Biochemist: Which surface of the target, a putative pre-16S rRNA nuclease from Gammaproteobacteria, does this 79-residue minibinder cover?

Target: MPRGVYLGFDFGYKRIGVAVGQRLTCSASPLSTIEAKAGIPDWNTIQKVITQWNPQALIVGLPTCIDDRELYTTSAARRFAKQLHKRFSLPVHLVDERLSTVEARGYLFEQGGYRQIKKAEVDSIAACVILEQWLQQSE

Starting binder: DKLRDRLMKEFKKRAEELLKKMPNKEALKKFEKVVKEAEKELYDLLFSSKSFKMSDEPAFILFEQFMTHIERKYKKLQQ

Predicted structure:
Amino acid sequence: MPRGVYLGFDFGYKRIGVAVGQRLTCSASPLSTIEAKAGIPDWNTIQKVITQWNPQALIVGLPTCIDDRELYTTSAARRFAKQLHKRFSLPVHLVDERLSTVEARGYLFEQGGYRQIKKAEVDSIAACVILEQWLQQSE
Amino acid sequence: DKLRDRLMKEFKKRAEELLKKMPNKEALKKFEKVVKEAEKELYDLLFSSKSFKMSDEPAFILFEQFMTHIERKYKKLQQ
Repeated sequence: MPRGVYLGFDFGYKRIGVAVGQRLTCSASPLSTIEAKAGIPDWNTIQKVITQWNPQALIVGLPTCIDDRELYTTSAARRFAKQLHKRFSLPVHLVDERLSTVEARGYLFEQGGYRQIKKAEVDSIAACVILEQWLQQSE
Repeated sequence: DKLRDRLMKEFKKRAEELLKKMPNKEALKKFEKVVKEAEKELYDLLFSSKSFKMSDEPAFILFEQFMTHIERKYKKLQQ
């Protein structure tokens, strides 16, 4: 597994959660959410985040469930992942959110670190769980 | 770069304080490996290639992730 940083995404019709992490610590930190108007992501903002972090790969959560409503959401997340790969030429990995057993341990520094978690970052905790699940898997 | 140098100095300082508290020689050797590995990786990330500019916020995020990492390992070695 290459060293460096990784970005995780929790795709949503209105908002996209974003997290950043790396392999050695197997932990993720929330970043500000990105808008998605009617399922159309703010690609300019996504580009800025990718440029800022220069990640090795991108991770997208698949919100899987049994009912028909969740099937529609899963398809949208897969399309988002395909667009990420097409636009940025980075590896994109999918994570099945049903299999997550990850604790969001990185958030314990919210008040104790010398950086405060911004209000806009609170909604990115699901992206942290997604990314940490992926980081804990064997290379 | 001035911030990134300061963060590396702070990381080393805090790691040294934890090293002093190791309960025995075996724990100390194990923790020294953890600290050296974390220090190297943090340095590499903060001072990555010329085509990547690290701003202040990413540097703080990375510093916290690595501090949490060694603190968790420290606590495990105290038990």

Structural biologist: The target's stretch from Val20 to Ser29, flanked by Arg3, the helical Gln52 and Trp53, and a loop bearing Tyr114 and Arg115. All structures and binding effects here come from computation, not experiment. Edited residues are the binder's, and their partners the target's.

Biochemist: The first step makes Glu41Asp, Ile61Leu and Gln65Trp. Glu41 salt-bridges Arg3, Ile61 rests against Trp53 and Arg115, and Gln65 hydrogen-bonds to Gln22, Ser29 and Val20's backbone. Is the variant predicted to be stronger or weaker than the incumbent, the best design so far?

Structural biologist: Far weaker, with no reliable placement. Tryptophan probably cannot reproduce glutamine's bonds, though any of the edits could contribute.

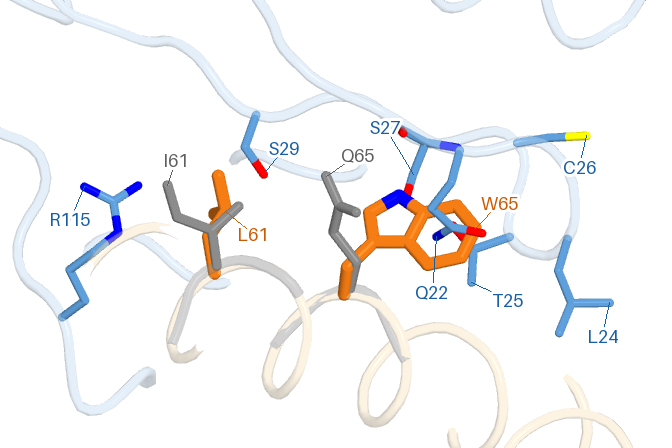
Gln65Trp and Ile61Leu overlaid on the earlier pose near target Gln22, Ser29 and Arg115, with old side chains gray, new ones orange and target residues blue. These views use one predicted model apiece and draw its polar contacts as dashes; a bond that most other predictions lack is treated as absent in the text.

Biochemist: Phe60 and Phe63 touch Tyr114; Phe66 meets Gln22, Leu24 and Thr25. Do Phe60Ala, Phe63Ile and Phe66Tyr improve or worsen predicted binding?

Structural biologist: Neither; they look neutral and aren't kept. Tyr66 retains those neighbours, while Ala60 and Ile63 leave Tyr114, suggesting that aromatic packing is dispensable.

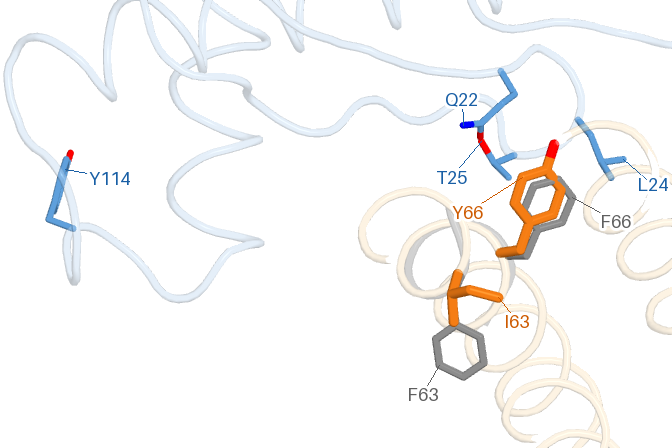
Phe66Tyr and Phe63Ile beside target Gln22, Leu24, Thr25 and Tyr114.

Biochemist: Phe52 and Pro58 lie against Gln52 and Trp53, and Ser55 hydrogen-bonds to Gln52. With Phe52Lys, Ser55Thr and Pro58Ser, is modelled binding tighter?

Structural biologist: No, essentially unchanged, so the incumbent stays. Lys52 disengages and Thr55 only grazes Gln52, but Ser58 hydrogen-bonds to Gln52, perhaps compensating.

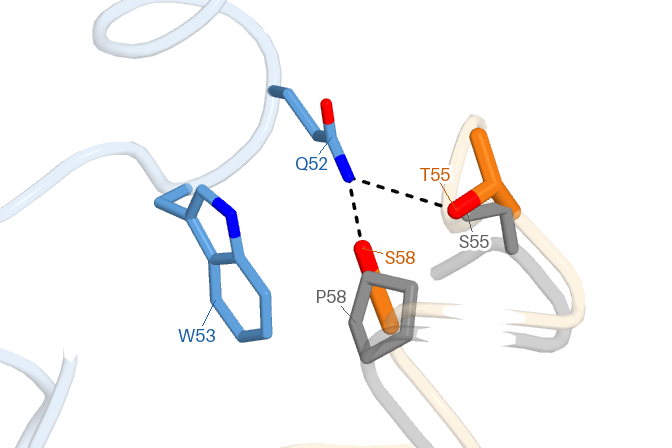
Pro58Ser and Ser55Thr beside target Gln52 and Trp53.

Biochemist: Next, Pro58Ala and Phe66Tyr, at those same contacts, join His69Tyr, where histidine touches Thr25. Pick the predicted word: stronger or weaker?

Structural biologist: Stronger, and all three edits carry forward. Ala58 keeps Trp53, Tyr66 keeps Gln22 and Thr25, and Tyr69 reaches Leu24 as well as Thr25. Its larger ring may cover that hydrophobic side chain better, though no edit is isolated.

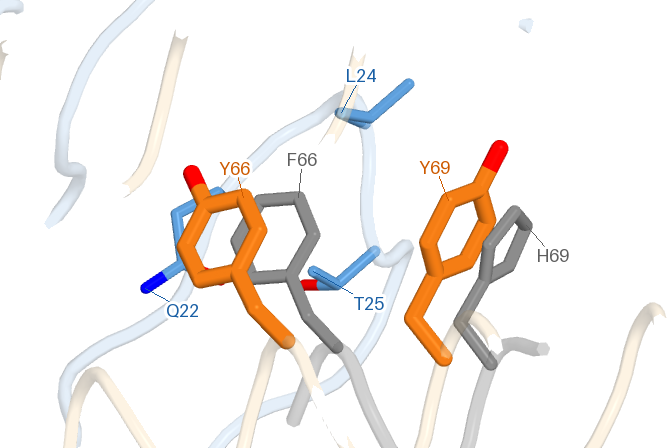
Phe66Tyr and His69Tyr beside target Gln22, Leu24 and Thr25.

Biochemist: Arg14 has no lasting partner, Leu45 touches Val5, and Gln65 retains its hydrogen bonds. Is the Arg14Lys, Leu45Phe, Gln65Arg variant predicted to be stronger or weaker?

Structural biologist: Much weaker, without a dependable pose. Arginine is long, and its side chain cannot accept hydrogen bonds, so it may fit glutamine's site poorly.

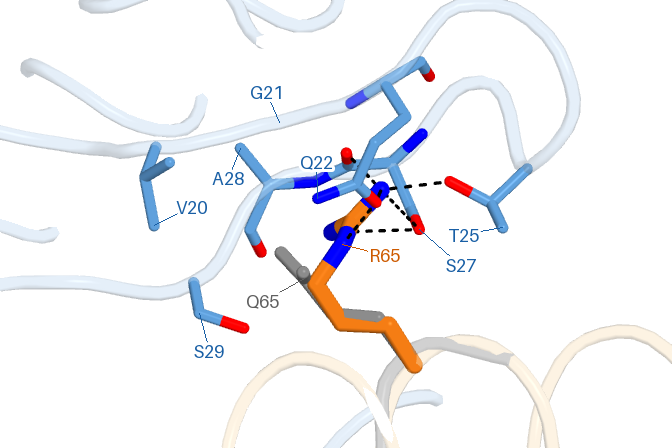
Gln65Arg near target Val20, Gln22 and Ser29.

Biochemist: Met54 and Phe60 now lack steady partners, while Tyr66 meets Gln22 and Thr25. Do Met54Arg, Phe60Arg and Tyr66Leu improve or worsen computed binding?

Structural biologist: They improve it, making a new incumbent. Arg54 lies along Gln52 and hydrogen-bonds to Trp53's backbone, Leu66 keeps tyrosine's partners, and Arg60 stays free. The binder's Leu62 also gains a backbone hydrogen bond to Gln22. The added bonds plausibly help.

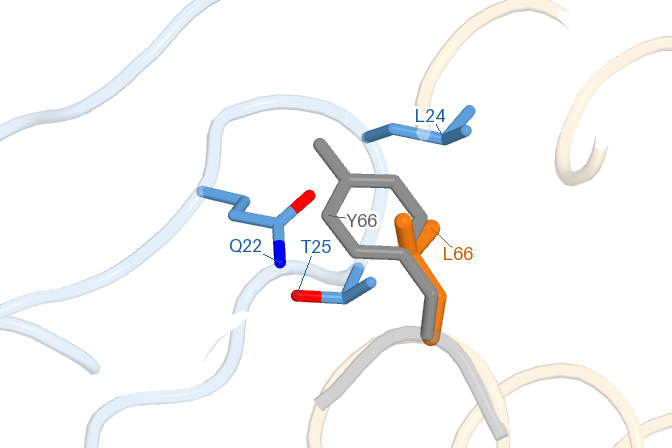
Tyr66Leu beside target Gln22, Leu24 and Thr25.

Biochemist: Glu41 pairs with Arg3, Leu45 now touches Gln22, and Arg54 holds Trp53's backbone. Are Glu41Met, Leu45Phe and Arg54Pro expected to tighten binding?

Structural biologist: No; predicted binding is weaker. Met41 meets Gln22 and Leu24, and Phe45 reaches Val5 and Trp53, but the Arg3 salt bridges and Arg54's bond disappear. Extra hydrophobic packing apparently doesn't repay those losses.

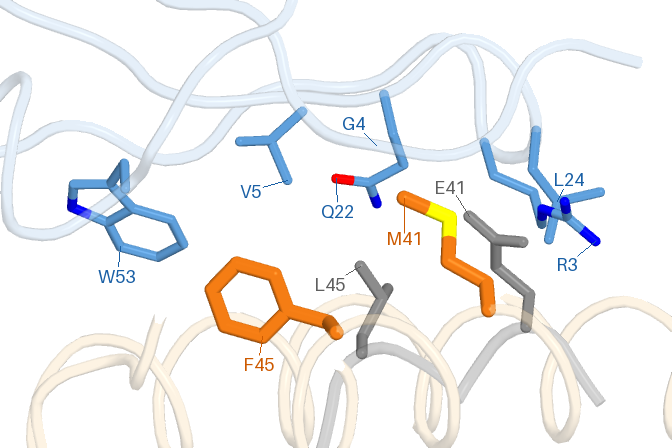
Glu41Met and Leu45Phe near target Arg3, Val5, Gln22, Leu24 and Trp53.

Biochemist: Consider Leu45Asn, Tyr69Met and Glu71Arg. Leu45 touches Gln22, Tyr69 covers Leu24 and Thr25, and Glu71 hydrogen-bonds to Tyr114. In the model, stronger or weaker?

Structural biologist: Weaker. Asn45 bonds to Gln22 and Met69 keeps its partners, but Arg71 abandons Tyr114, and the binder's Gln65 and Leu66 lose packing against Gln22. Either loss could matter.

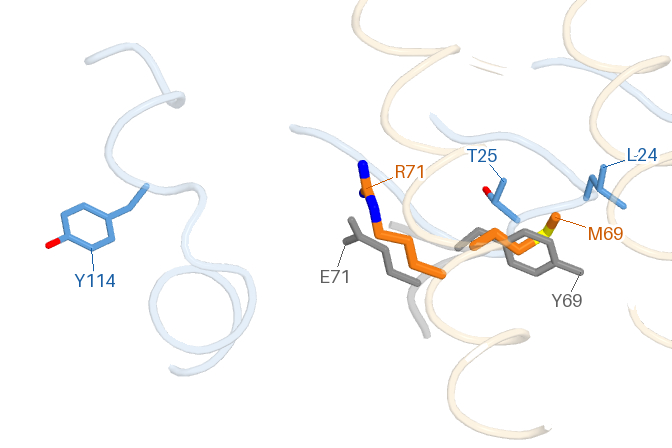
Tyr69Met and Glu71Arg near target Leu24, Thr25 and Tyr114.

Biochemist: Ala38 brushes Leu24, Lys53 contacts Thr51, and Arg54 bonds to Trp53's backbone. Do Ala38Tyr, Lys53Phe and Arg54Phe give a stronger or weaker predicted binder?

Structural biologist: Far weaker, with its position uncertain. Phenylalanine cannot supply arginine's hydrogen bond, and the added rings may crowd the interface.

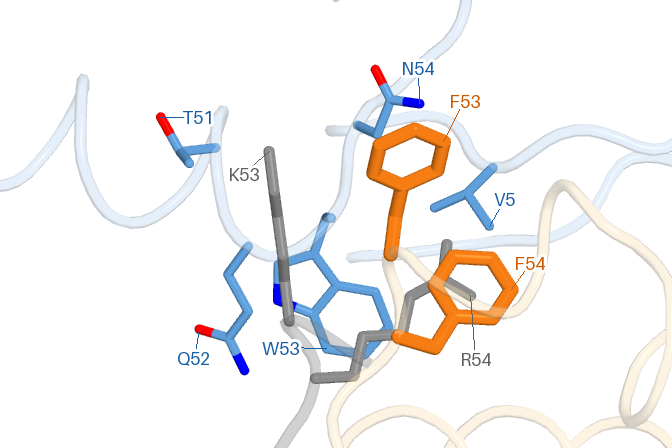
Arg54Phe and Lys53Phe near target Thr51, Gln52 and Trp53.

Biochemist: What about Glu41Ala, Leu62Arg and Tyr69His? Glu41 pairs with Arg3, Leu62 nestles among Val5, Gln22 and Trp53, and Tyr69 covers Leu24 and Thr25. Does predicted binding improve or worsen?

Structural biologist: It worsens greatly, and no trustworthy pose emerges. Putting a charge in leucine's largely hydrophobic niche is probably costly, as is removing the acid.

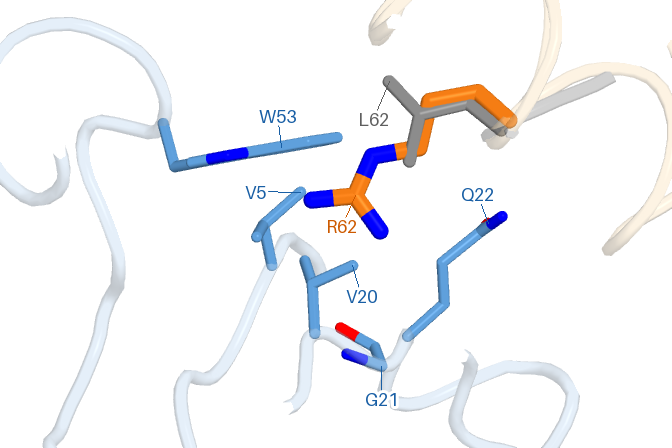
Leu62Arg overlaid on the earlier pose near target Val5, Gln22 and Trp53.

Biochemist: Glu37 salt-bridges Arg3, Ser55 bonds to Gln52, and Glu64 to Arg115's backbone. With Glu37Arg, Ser55Thr and Glu64Pro, is computed binding tighter?

Structural biologist: No, much weaker. Arg37 faces Arg3 with like charge, Thr55 hardly reaches Gln52, and Pro64 loses the hydrogen bond. Repulsion and proline's strain on the fourth helix are both plausible causes.

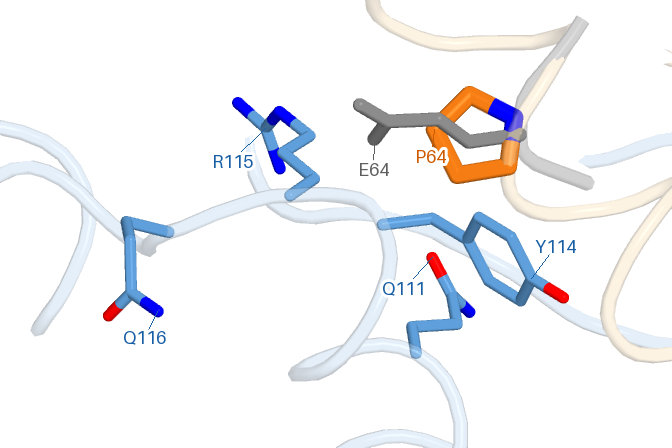
Glu64Pro beside target Tyr114 and Arg115.

Biochemist: Now Glu37Ala, Ile61Leu and Gln65Lys, replacing partners of Arg3, Trp53 and the Val20 to Ser29 stretch, respectively. Which does the prediction say: stronger or weaker?

Structural biologist: Weaker by far, with no convincing placement. Alanine cannot form the salt bridge, and lysine probably cannot mimic glutamine's amide.

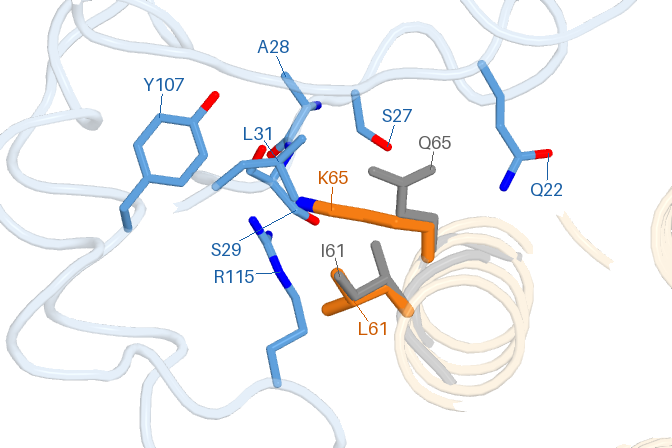
Gln65Lys and Ile61Leu overlaid on the earlier pose near target Gln22, Ser29 and Arg115.

Biochemist: Arg54Lys, Ser55Thr and Tyr69His alter the hydrogen bonds to Trp53 and Gln52 and the cover over Leu24 and Thr25. Is this variant expected to be stronger or weaker?

Structural biologist: Much weaker. Lys54 merely grazes Gln52, Thr55 detaches, and His69 keeps only Thr25. Positive charge alone seems insufficient at binder position 54.

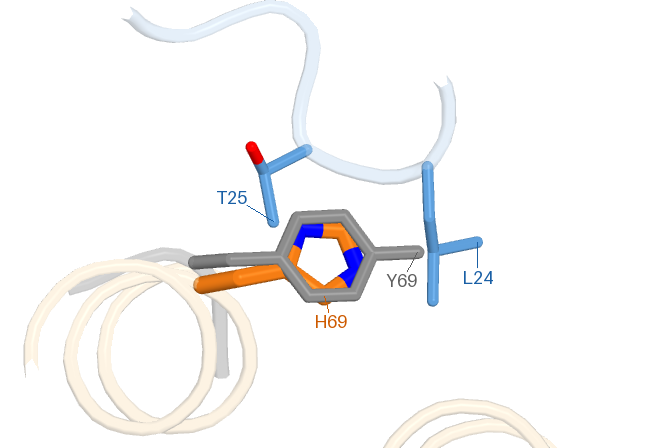
Tyr69His beside target Leu24 and Thr25.

Biochemist: Arg54 and Ala58 both contact Trp53, and Gln65 bonds to Val20, Gln22 and Ser29. Do Arg54Trp, Ala58Trp and Gln65Asn improve or worsen modelled binding?

Structural biologist: They worsen it sharply, leaving the pose unresolved. Asparagine may hold its amide too far back, and the tryptophans may not fit.

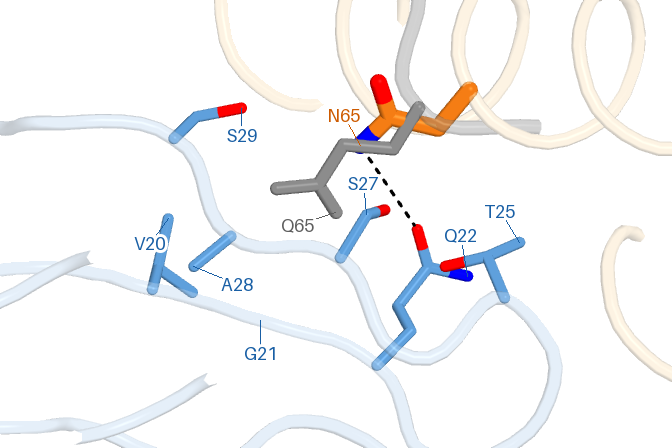
Gln65Asn near target Val20, Gln22 and Ser29.

Biochemist: Lys50 skims the target's Asn54, Gln65 has those same bonds, and Arg72 bonds to Thr25's backbone. Do Lys50Leu, Gln65His and Arg72Ala tighten predicted binding?

Structural biologist: No, it is far weaker. His65 still bonds to Gln22 and Ser29 but misses Val20, while Leu50 and Ala72 lose contact. Bonds to the target's backbone may be especially valuable.

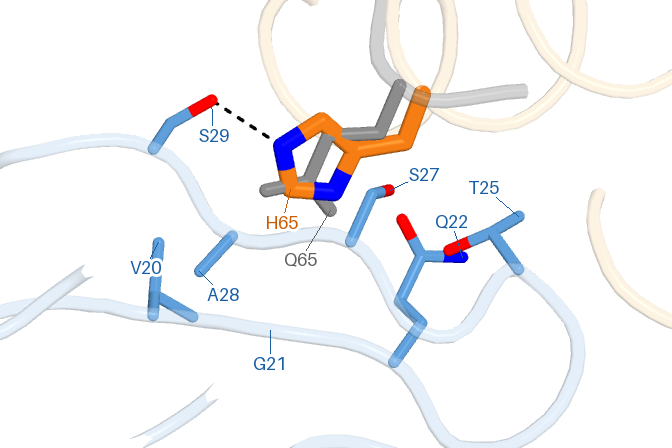
Gln65His near target Val20, Gln22, Ala28 and Ser29.

Biochemist: Glu37 pairs with Arg3, Leu45 touches Gln22, and Leu62 sits among Val5, Gln22 and Trp53. For Glu37Gln, Leu45Ile and Leu62Phe, is the prediction stronger or weaker?

Structural biologist: Far weaker, with no settled pose. Glutamine lacks the charge for a salt bridge, and phenylalanine may overfill leucine's niche.

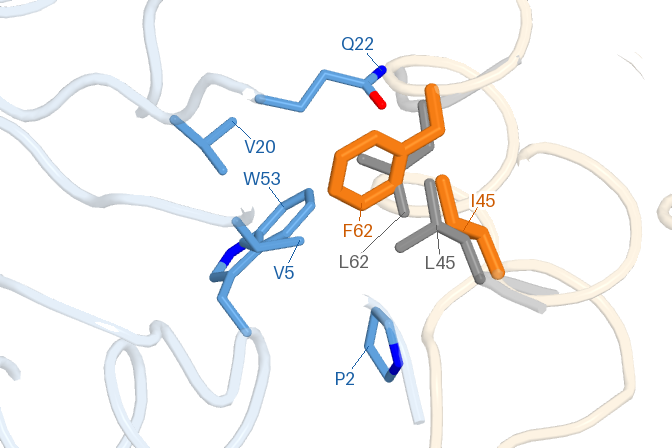
Leu62Phe and Leu45Ile near target Val5, Gln22 and Trp53.

Biochemist: Which design is best overall?

Structural biologist: The step six incumbent, carrying Met54Arg, Pro58Ala, Phe60Arg, Phe66Leu and His69Tyr. It has a confidently modelled interface and far better predicted binding than the start.

Final binder: DKLRDRLMKEFKKRAEELLKKMPNKEALKKFEKVVKEAEKELYDLLFSSKSFKRSDEAARILFEQLMTYIERKYKKLQQ

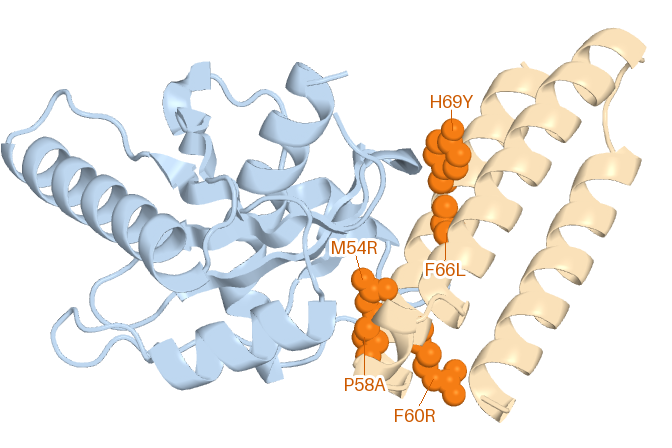
The final complex, with the target pale blue, the binder pale orange and side chains differing from the start as orange spheres.

Biochemist: So what does this target want?

Structural biologist: Edits came in groups, so individual preferences are inferred. On the binder's fourth helix, the predictions favor Gln65 bonding to the target's Val20, Gln22 and Ser29; every variant replacing it fares far worse. They favor Leu62 between Val5 and Trp53, a small residue at 58, leucine at 66, and Tyr69 over Leu24 and Thr25. Around these, they favor glutamates at 37 and 41 facing Arg3, Arg54 and Arg72 reaching the target's backbone, and Glu64 and Glu71 bonding to the Tyr114 loop. They disfavor positive charge facing Arg3, charge or extra bulk at 62, proline at 64, and trading hydrogen bonds or salt bridges for hydrophobic bulk.